A nanobody against the antitoxin YdaS

The surface this nanobody covered on YdaS, a bacterial antitoxin protein from an uncultured Caudovirales phage, was mostly helical. It ran from a glutamine, across a hydrophobic patch of tryptophan, proline and leucine, to a valine and an arginine near the C-terminus.

Target sequence: MSMPKREFVSPAQAVIEAFGTNAEVARIISVSKSTITRWGYDKANKGTDGRVPQKYWPTLLDAARKRKIKLNVRDLAGL

Starting nanobody: QVQLVESGGGLVQAGGSLRLSCAASGSISSIFLLGWYRQAPGKQRELVAVIVPGGEIDYADSVEGRSTISSDNAKNTVYLQLSSLKPEDTAVYYCNALVRVSPPRRDYQDYWGQGTQVTVSS

Computed backbone of the complex, before any changes:
Amino acid sequence: MSMPKREFVSPAQAVIEAFGTNAEVARIISVSKSTITRWGYDKANKGTDGRVPQKYWPTLLDAARKRKIKLNVRDLAGL
Amino acid sequence: QVQLVESGGGLVQAGGSLRLSCAASGSISSIFLLGWYRQAPGKQRELVAVIVPGGEIDYADSVEGRSTISSDNAKNTVYLQLSSLKPEDTAVYYCNALVRVSPPRRDYQDYWGQGTQVTVSS
Repeated sequence: MSMPKREFVSPAQAVIEAFGTNAEVARIISVSKSTITRWGYDKANKGTDGRVPQKYWPTLLDAARKRKIKLNVRDLAGL
Repeated sequence: QVQLVESGGGLVQAGGSLRLSCAASGSISSIFLLGWYRQAPGKQRELVAVIVPGGEIDYADSVEGRSTISSDNAKNTVYLQLSSLKPEDTAVYYCNALVRVSPPRRDYQDYWGQGTQVTVSS
């Protein structure tokens, strides 16, 4: 029996940590900084419960590759 | 502009196996990734497995070690092989494709199949 899962690090937090700031992530995908902040909110507060909408995955992965930052589909999917 | 058709669901005893298929048609060259999601009654839809054509494959912890996603590019079909099935795997399974629309822009859109029911009896 495996141990309980590690402390939760959401896909949104993983992306923010990978690129450094909410502002930089917002710049990469051409959205407002508040959009990035709302990824951490639940649906009732117009957020995504820590998920990154799939429509942004290709752009984020491309940016990470160009900057040689470790970020892959597993990180974005929360797997 | 992309159509996805799932098949292969059904009723199976616990411990059994099923192979789900997702046949894609339309503008399939624009598919960035394909995934399998599932939704059990009263629960939120959850990602099961994802494949980037020619690239990464990843699985949810709940099915890791009991599932294999693969593709047959000649048939434009993605498969999800489920084994050692448990009653908690009972759900409607959906194929999903993330498709690039309007190149050269970086606009992407999700497409979904109709779903295929998997029921695992104890």

Numbering runs sequentially along each chain, with no antibody scheme, and every swap is in the binder. Structures and outcomes alike were computed rather than measured, so changes in binding reflect a prediction of each variant's interface. Each round was built on, and compared with, the working design, meaning the best so far.

1. The binder bearing F32M/L33I/L98W was predicted to engage the target far less tightly than the starting design. In CDR1, F32 had rested on the target's P58 and L61, and L33 on its W57, while L98 in CDR3 lay against target Q54 and P58. The variant had no reliable pose. Reshaping so much hydrophobic surface may have spoiled the fit.

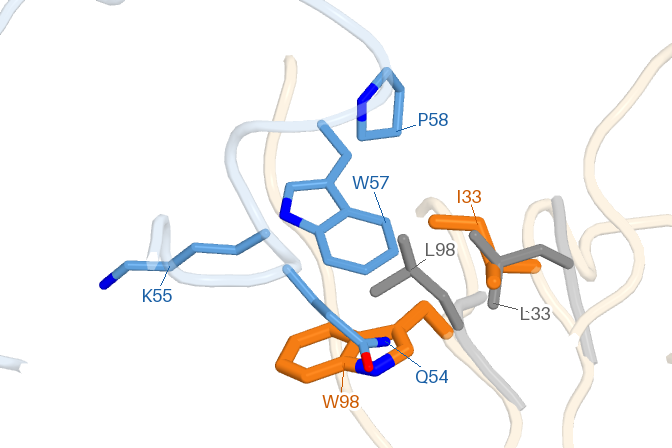
L98W and L33I on the earlier pose near target Q54, K55, W57 and P58, with old side chains gray, new ones orange and target residues blue. In every panel, a dashed line is a polar contact in that particular model; some don't hold up in repeat predictions, and the text doesn't count them.

2. Against the target, V50L/N96H/Y108S made for a much worse predicted binder. V50 in CDR2 had touched target V73. In CDR3, N96 had hydrogen-bonded to target Q54, and Y108 had covered target K55 and P58. Serine could hardly replace that ring, but with no trustworthy pose, no one swap could be blamed.

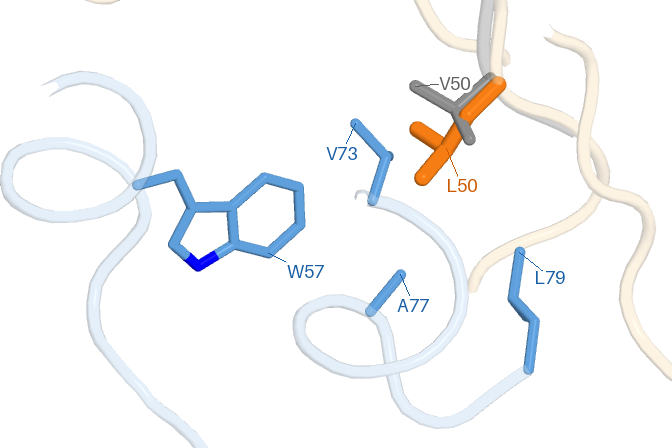
V50L on the earlier pose, with target W57, V73, A77 and L79.

3. With D58A/Y59N/D110W, the modelled binding was far looser. In CDR2, D58 had formed a salt bridge with target R74, which Y59 also held through its backbone, and D110 in CDR3 had hydrogen-bonded to target Q54. The swaps disturbed polar contacts at both ends of the site, and the complex could not be placed with confidence.

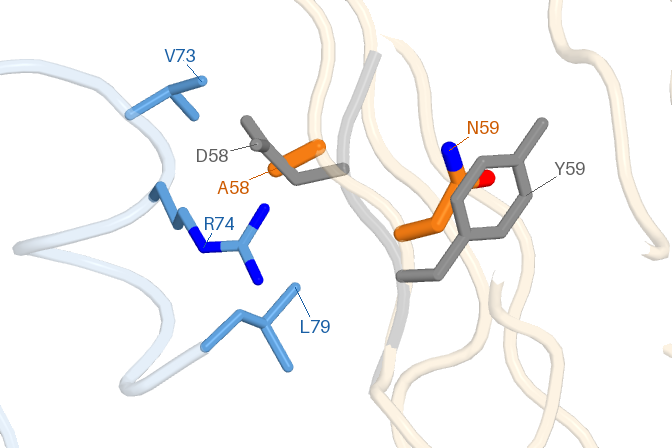
D58A and Y59N beside target V73, R74 and L79.

4. The binder carrying L33V/D58L/Y108I was expected to hold the target much more weakly. Valine shortened the side chain facing target W57, leucine removed a charge beside target R74, and isoleucine replaced the ring over target K55 and P58. No dependable pose emerged to separate their effects.

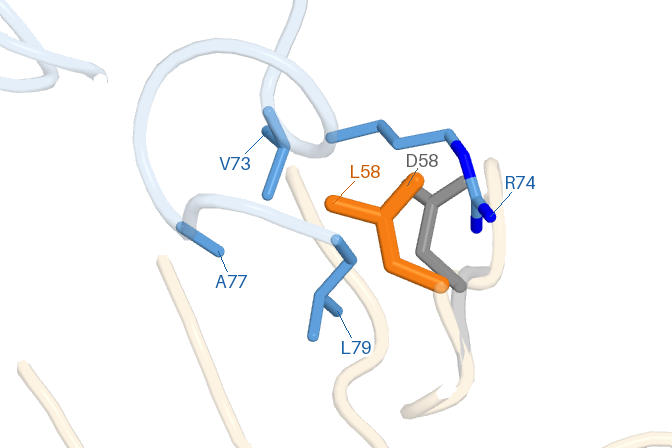
D58L on the earlier pose, with target V73, R74, A77 and L79.

5. D110L alone made for a far worse binder in the prediction, with no settled pose. The aspartate had hydrogen-bonded to target Q54, as had the binder's N96 and framework Y37. Leucine's side chain cannot make that bond, and its greasy bulk probably suited this polar cluster poorly.

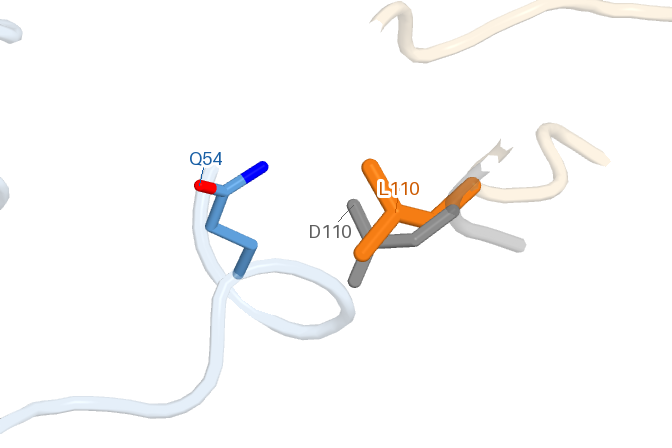
D110L on the earlier pose, beside target Q54.

6. For F32W/I57K/R106P, the computed binding was much looser. F32 had lain on target P58 and L61, whereas I57 in CDR2 had no consistent contact. R106 in CDR3 had touched target T59 and paired with target D62, though close to the like charge of target K66. The variant's pose was too uncertain to show which change mattered.

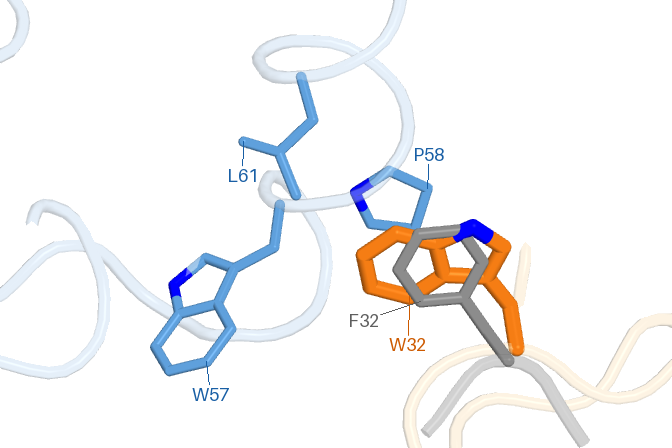
F32W with target W57, P58 and L61.

7. The binder bearing L33F was predicted to grip far less tightly than the working design, and its placement became unreliable. Leucine had fitted against target W57. Phenylalanine is also hydrophobic, so the likely trouble was shape, with a rigid ring needing room that the site did not offer.

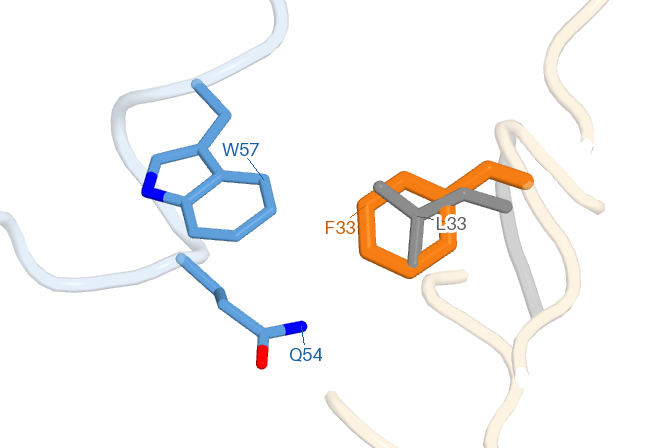
L33F near target Q54 and W57.

8. F32L/D58E/Y108E gave a much worse modelled binder, without a credible pose. Glutamate at 58 kept the charge facing target R74 but lengthened its reach. The other swaps removed the aromatic rings that had lain on target P58, plausibly a loss, since proline packs well against such rings.

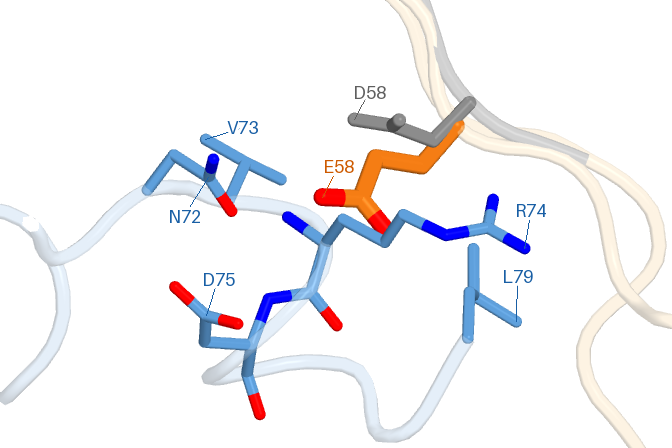
D58E on the earlier pose, with target N72, V73, R74, D75 and L79.

9. When L33F/E56W/Y108R was evaluated, predicted binding fell steeply and no firm pose remained. E56 in CDR2 had lain against target N72 and V73, hydrogen-bonding to the backbone of V73 and R74. Tryptophan removed that carboxylate, and arginine brought positive charge toward target K55. However, L33F, facing target W57, had already been very costly alone.

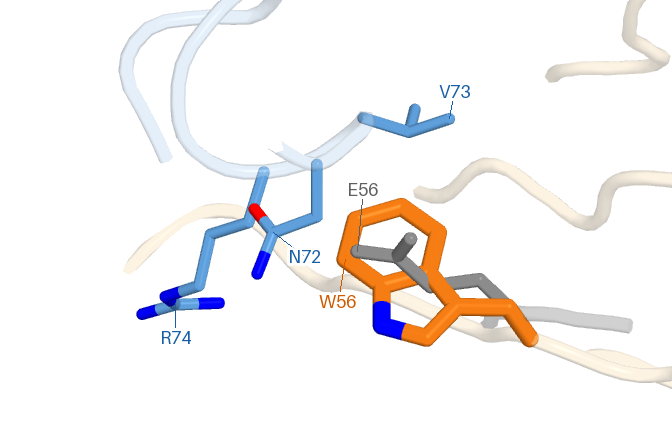
E56W on the earlier pose, with target N72, V73 and R74.

10. The binder with D58Y/N96Q/Y108W was computed to engage the target far more loosely. Each swap enlarged a contact residue, facing target R74, Q54 and the K55 and P58 pair respectively. Crowding was a reasonable guess, though there was no reliable pose to check it against.

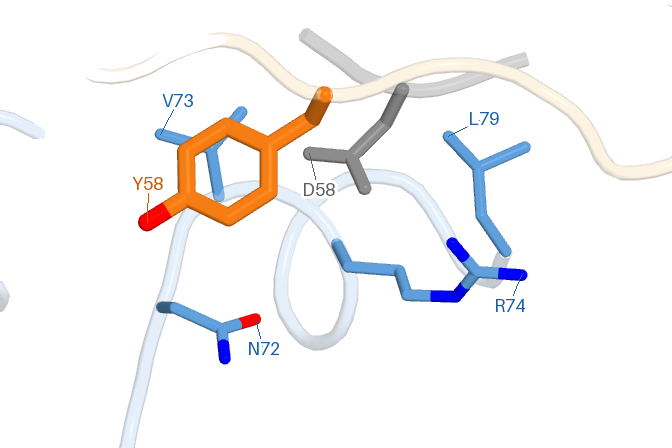
D58Y among target N72, V73, R74 and L79.

11. Y59Q made for a worse predicted binder, by a smaller margin than the earlier variants, and its pose was uncertain. Y59 had bonded to target R74 through its backbone, which glutamine shares, so the contacts did not explain the loss. The ring may have helped support that stretch of the binder.

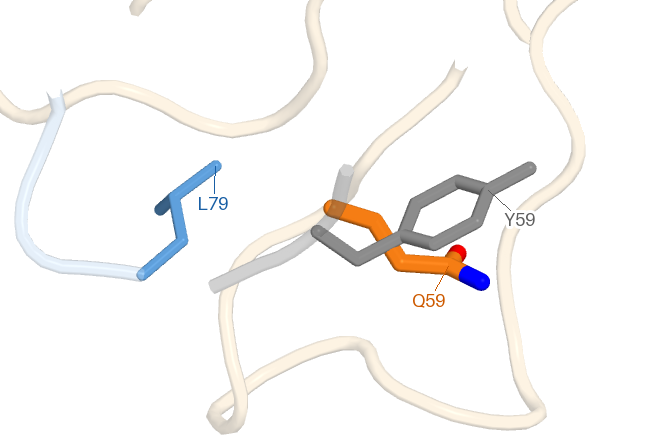
Y59Q with target L79.

12. With D58A alone, the modelled binding was tighter, and this became the working design. Alanine still packed against target R74 but gave up the salt bridge, and binder E56 lost its bond to the R74 backbone. Those losses do not explain a gain. Perhaps, with framework D61 and E64 already pairing with R74, another carboxylate was surplus and a small side chain fitted more easily. Round 3's loss thus seemed to involve its other swaps.

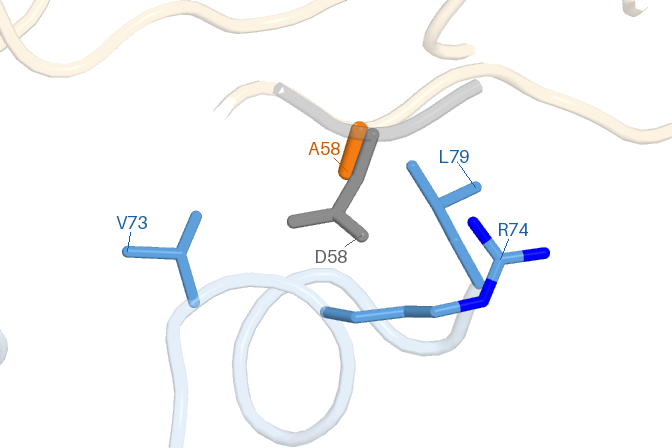
D58A beside target V73, R74 and L79.

13. The binder bearing L33F/R106Y/Y108E was predicted to bind far less tightly than the new working design. Tyrosine could not keep R106's salt bridge with target D62, and glutamate took the ring off target P58. No convincing pose survived, as with every variant that put phenylalanine at 33, opposite target W57.

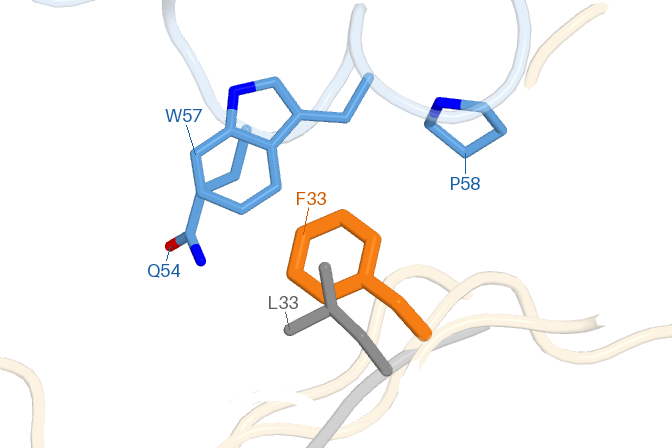
L33F with target Q54, W57 and P58.

14. Against the target, L33Q/V50I/A58W produced a much worse computed binder with no dependable placement. Glutamine put a polar group by target W57, isoleucine added bulk by V73, and tryptophan filled the space by R74 where alanine had helped. Any of these could have contributed.

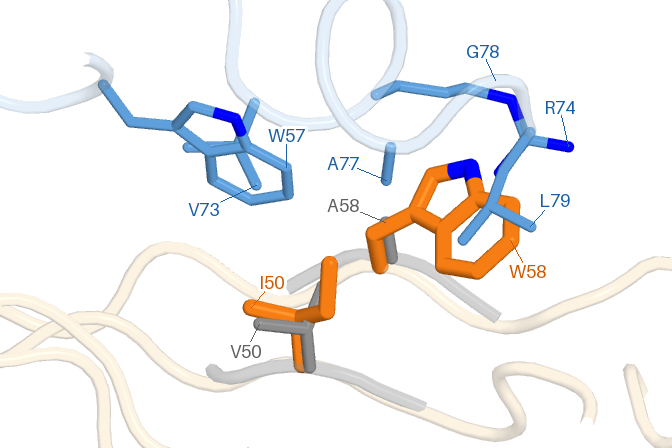
A58W and V50I on the earlier pose, with target W57, V73, R74, A77, G78 and L79.

15. For N96L/Y108F/D110T, predicted binding was far looser. F108 stayed on target P58 and T110 kept a hydrogen bond to target Q54, but L96 only grazed Q54, losing the asparagine's bond. Binder R106 also parted from target D62. New packing of binder F32 on target W57 and binder V52 on target V73 did not compensate. The weakened polar cluster was a plausible cause, though not an isolated one.

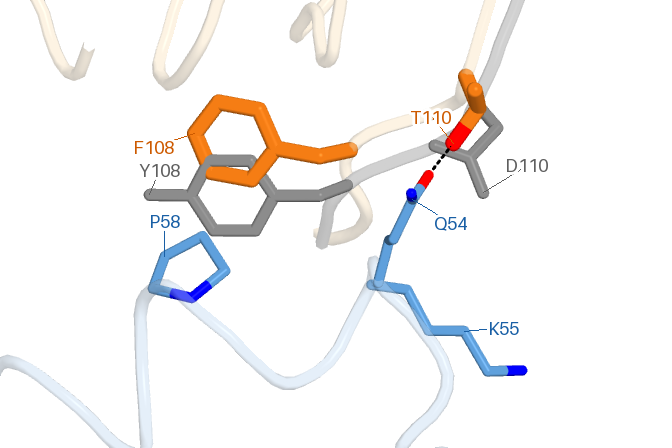
Y108F and D110T with target Q54, K55 and P58.

16. The binder carrying E56K was expected to engage the target much less tightly, and it had no secure pose. In the working design, E56 had formed a salt bridge with target R65, touched target N72 and V73, and accepted a hydrogen bond from the V73 backbone. Lysine could not accept that bond and was probably repelled by R65.

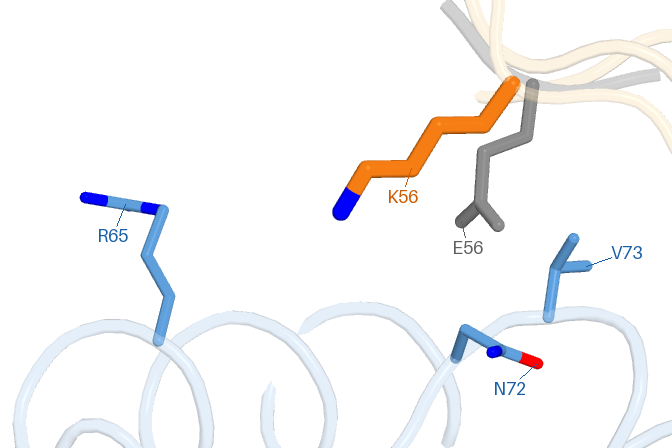
E56K near target R65, N72 and V73.

17. Y59D/Y108R/D110G made for a worse modelled binder. D59 kept the backbone bond to target R74 and added a salt bridge, and R108 still lay on target P58. G110, however, lost hold of target Q54, and binder R106 left target D62. Binder F32, L33 and V52 gained packing on target W57, Q54 and V73 respectively. The new contacts apparently did not make up for what was removed.

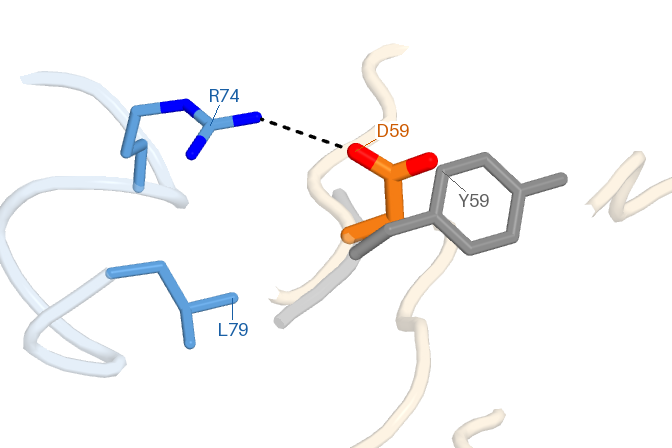
Y59D with target R74 and L79.

18. With F32W/G54D/I57R, predicted binding was tighter, and all three swaps were carried forward. W32 kept target P58 and L61 and also reached target W57. In CDR2, where neither old residue had made a lasting contact, D54 formed a salt bridge with target R65 and R57 brushed target V73. Binder V52 settled onto V73 too, while D110 lost its packing on target Q54. The broader ring and the new charge pair both looked helpful, but neither was tested alone.

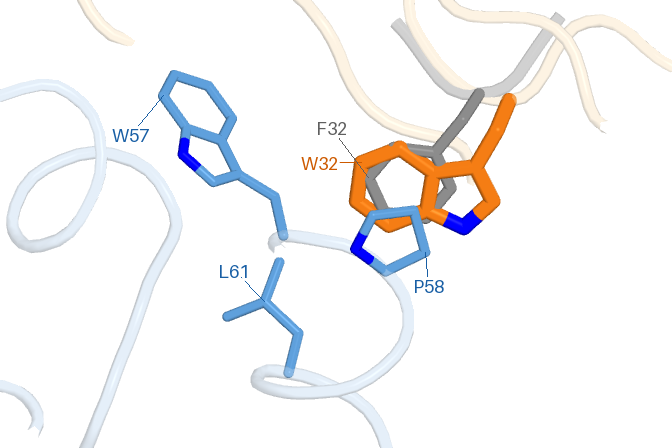
F32W with target W57, P58 and L61.

19. The binder bearing I28T/P53N/R106P was computed to engage the target more tightly, and it became the working design. Position 28 in CDR1 and position 53 in CDR2 made no stable contact before or after. P106 only skimmed target T59, giving up the salt bridge with target D62 but also the like charge near target K66. Relief of that repulsion or a stiffer loop may have helped, though the credit could not be assigned. F32W and R106P had both been in round 6, so their earlier showing evidently depended on the surrounding sequence.

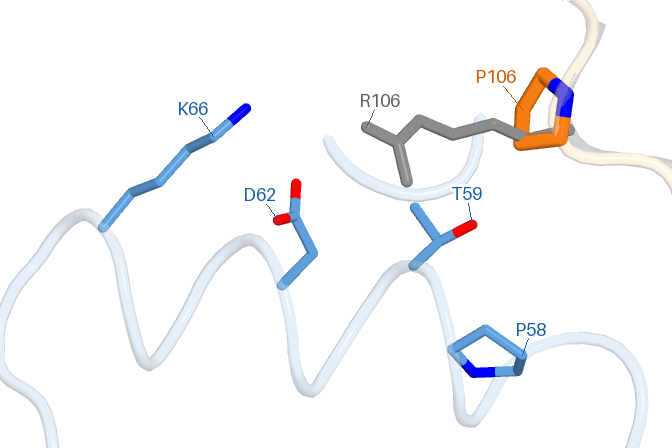
R106P with target P58, T59, D62 and K66.

The best design overall carried I28T/F32W/P53N/G54D/I57R/D58A/R106P. It was predicted to bind far better than the start, with a confidently modelled interface.

Final nanobody: QVQLVESGGGLVQAGGSLRLSCAASGSTSSIWLLGWYRQAPGKQRELVAVIVNDGERAYADSVEGRSTISSDNAKNTVYLQLSSLKPEDTAVYYCNALVRVSPPRPDYQDYWGQGTQVTVSS

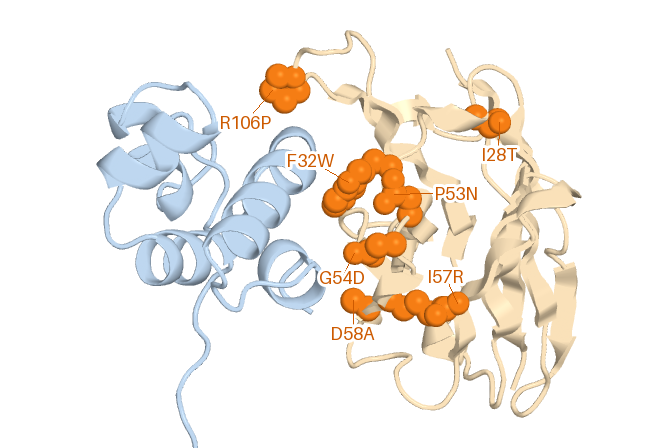
The final complex, target pale blue and binder pale orange, with side chains that differ from the start as orange spheres.

The predictions favored a binder that covered the target's W57, P58 and L61 with well-fitted hydrophobic side chains: an aromatic at 32, tryptophan in the best design, along with L33, L98 and Y108. Position 108 was never changed alone, but no variant that replaced it improved. Target Q54 appeared to want polar partners, supplied by binder Y37, N96 and D110.

At the other end, the predictions favored acidic E56 against the backbone of target V73, with binder V52 packed on that valine and framework L47 on target A77 and L79. Target R74 was best served by a small alanine at 58, tyrosine at 59 bonding through its backbone, and the framework acids D61 and E64. Salt bridges to target D62 and R65 were not among the final design's steady contacts.

The clearest things to avoid, each predicted to weaken binding on its own, were phenylalanine at 33, lysine at 56, glutamine at 59 and leucine at 110.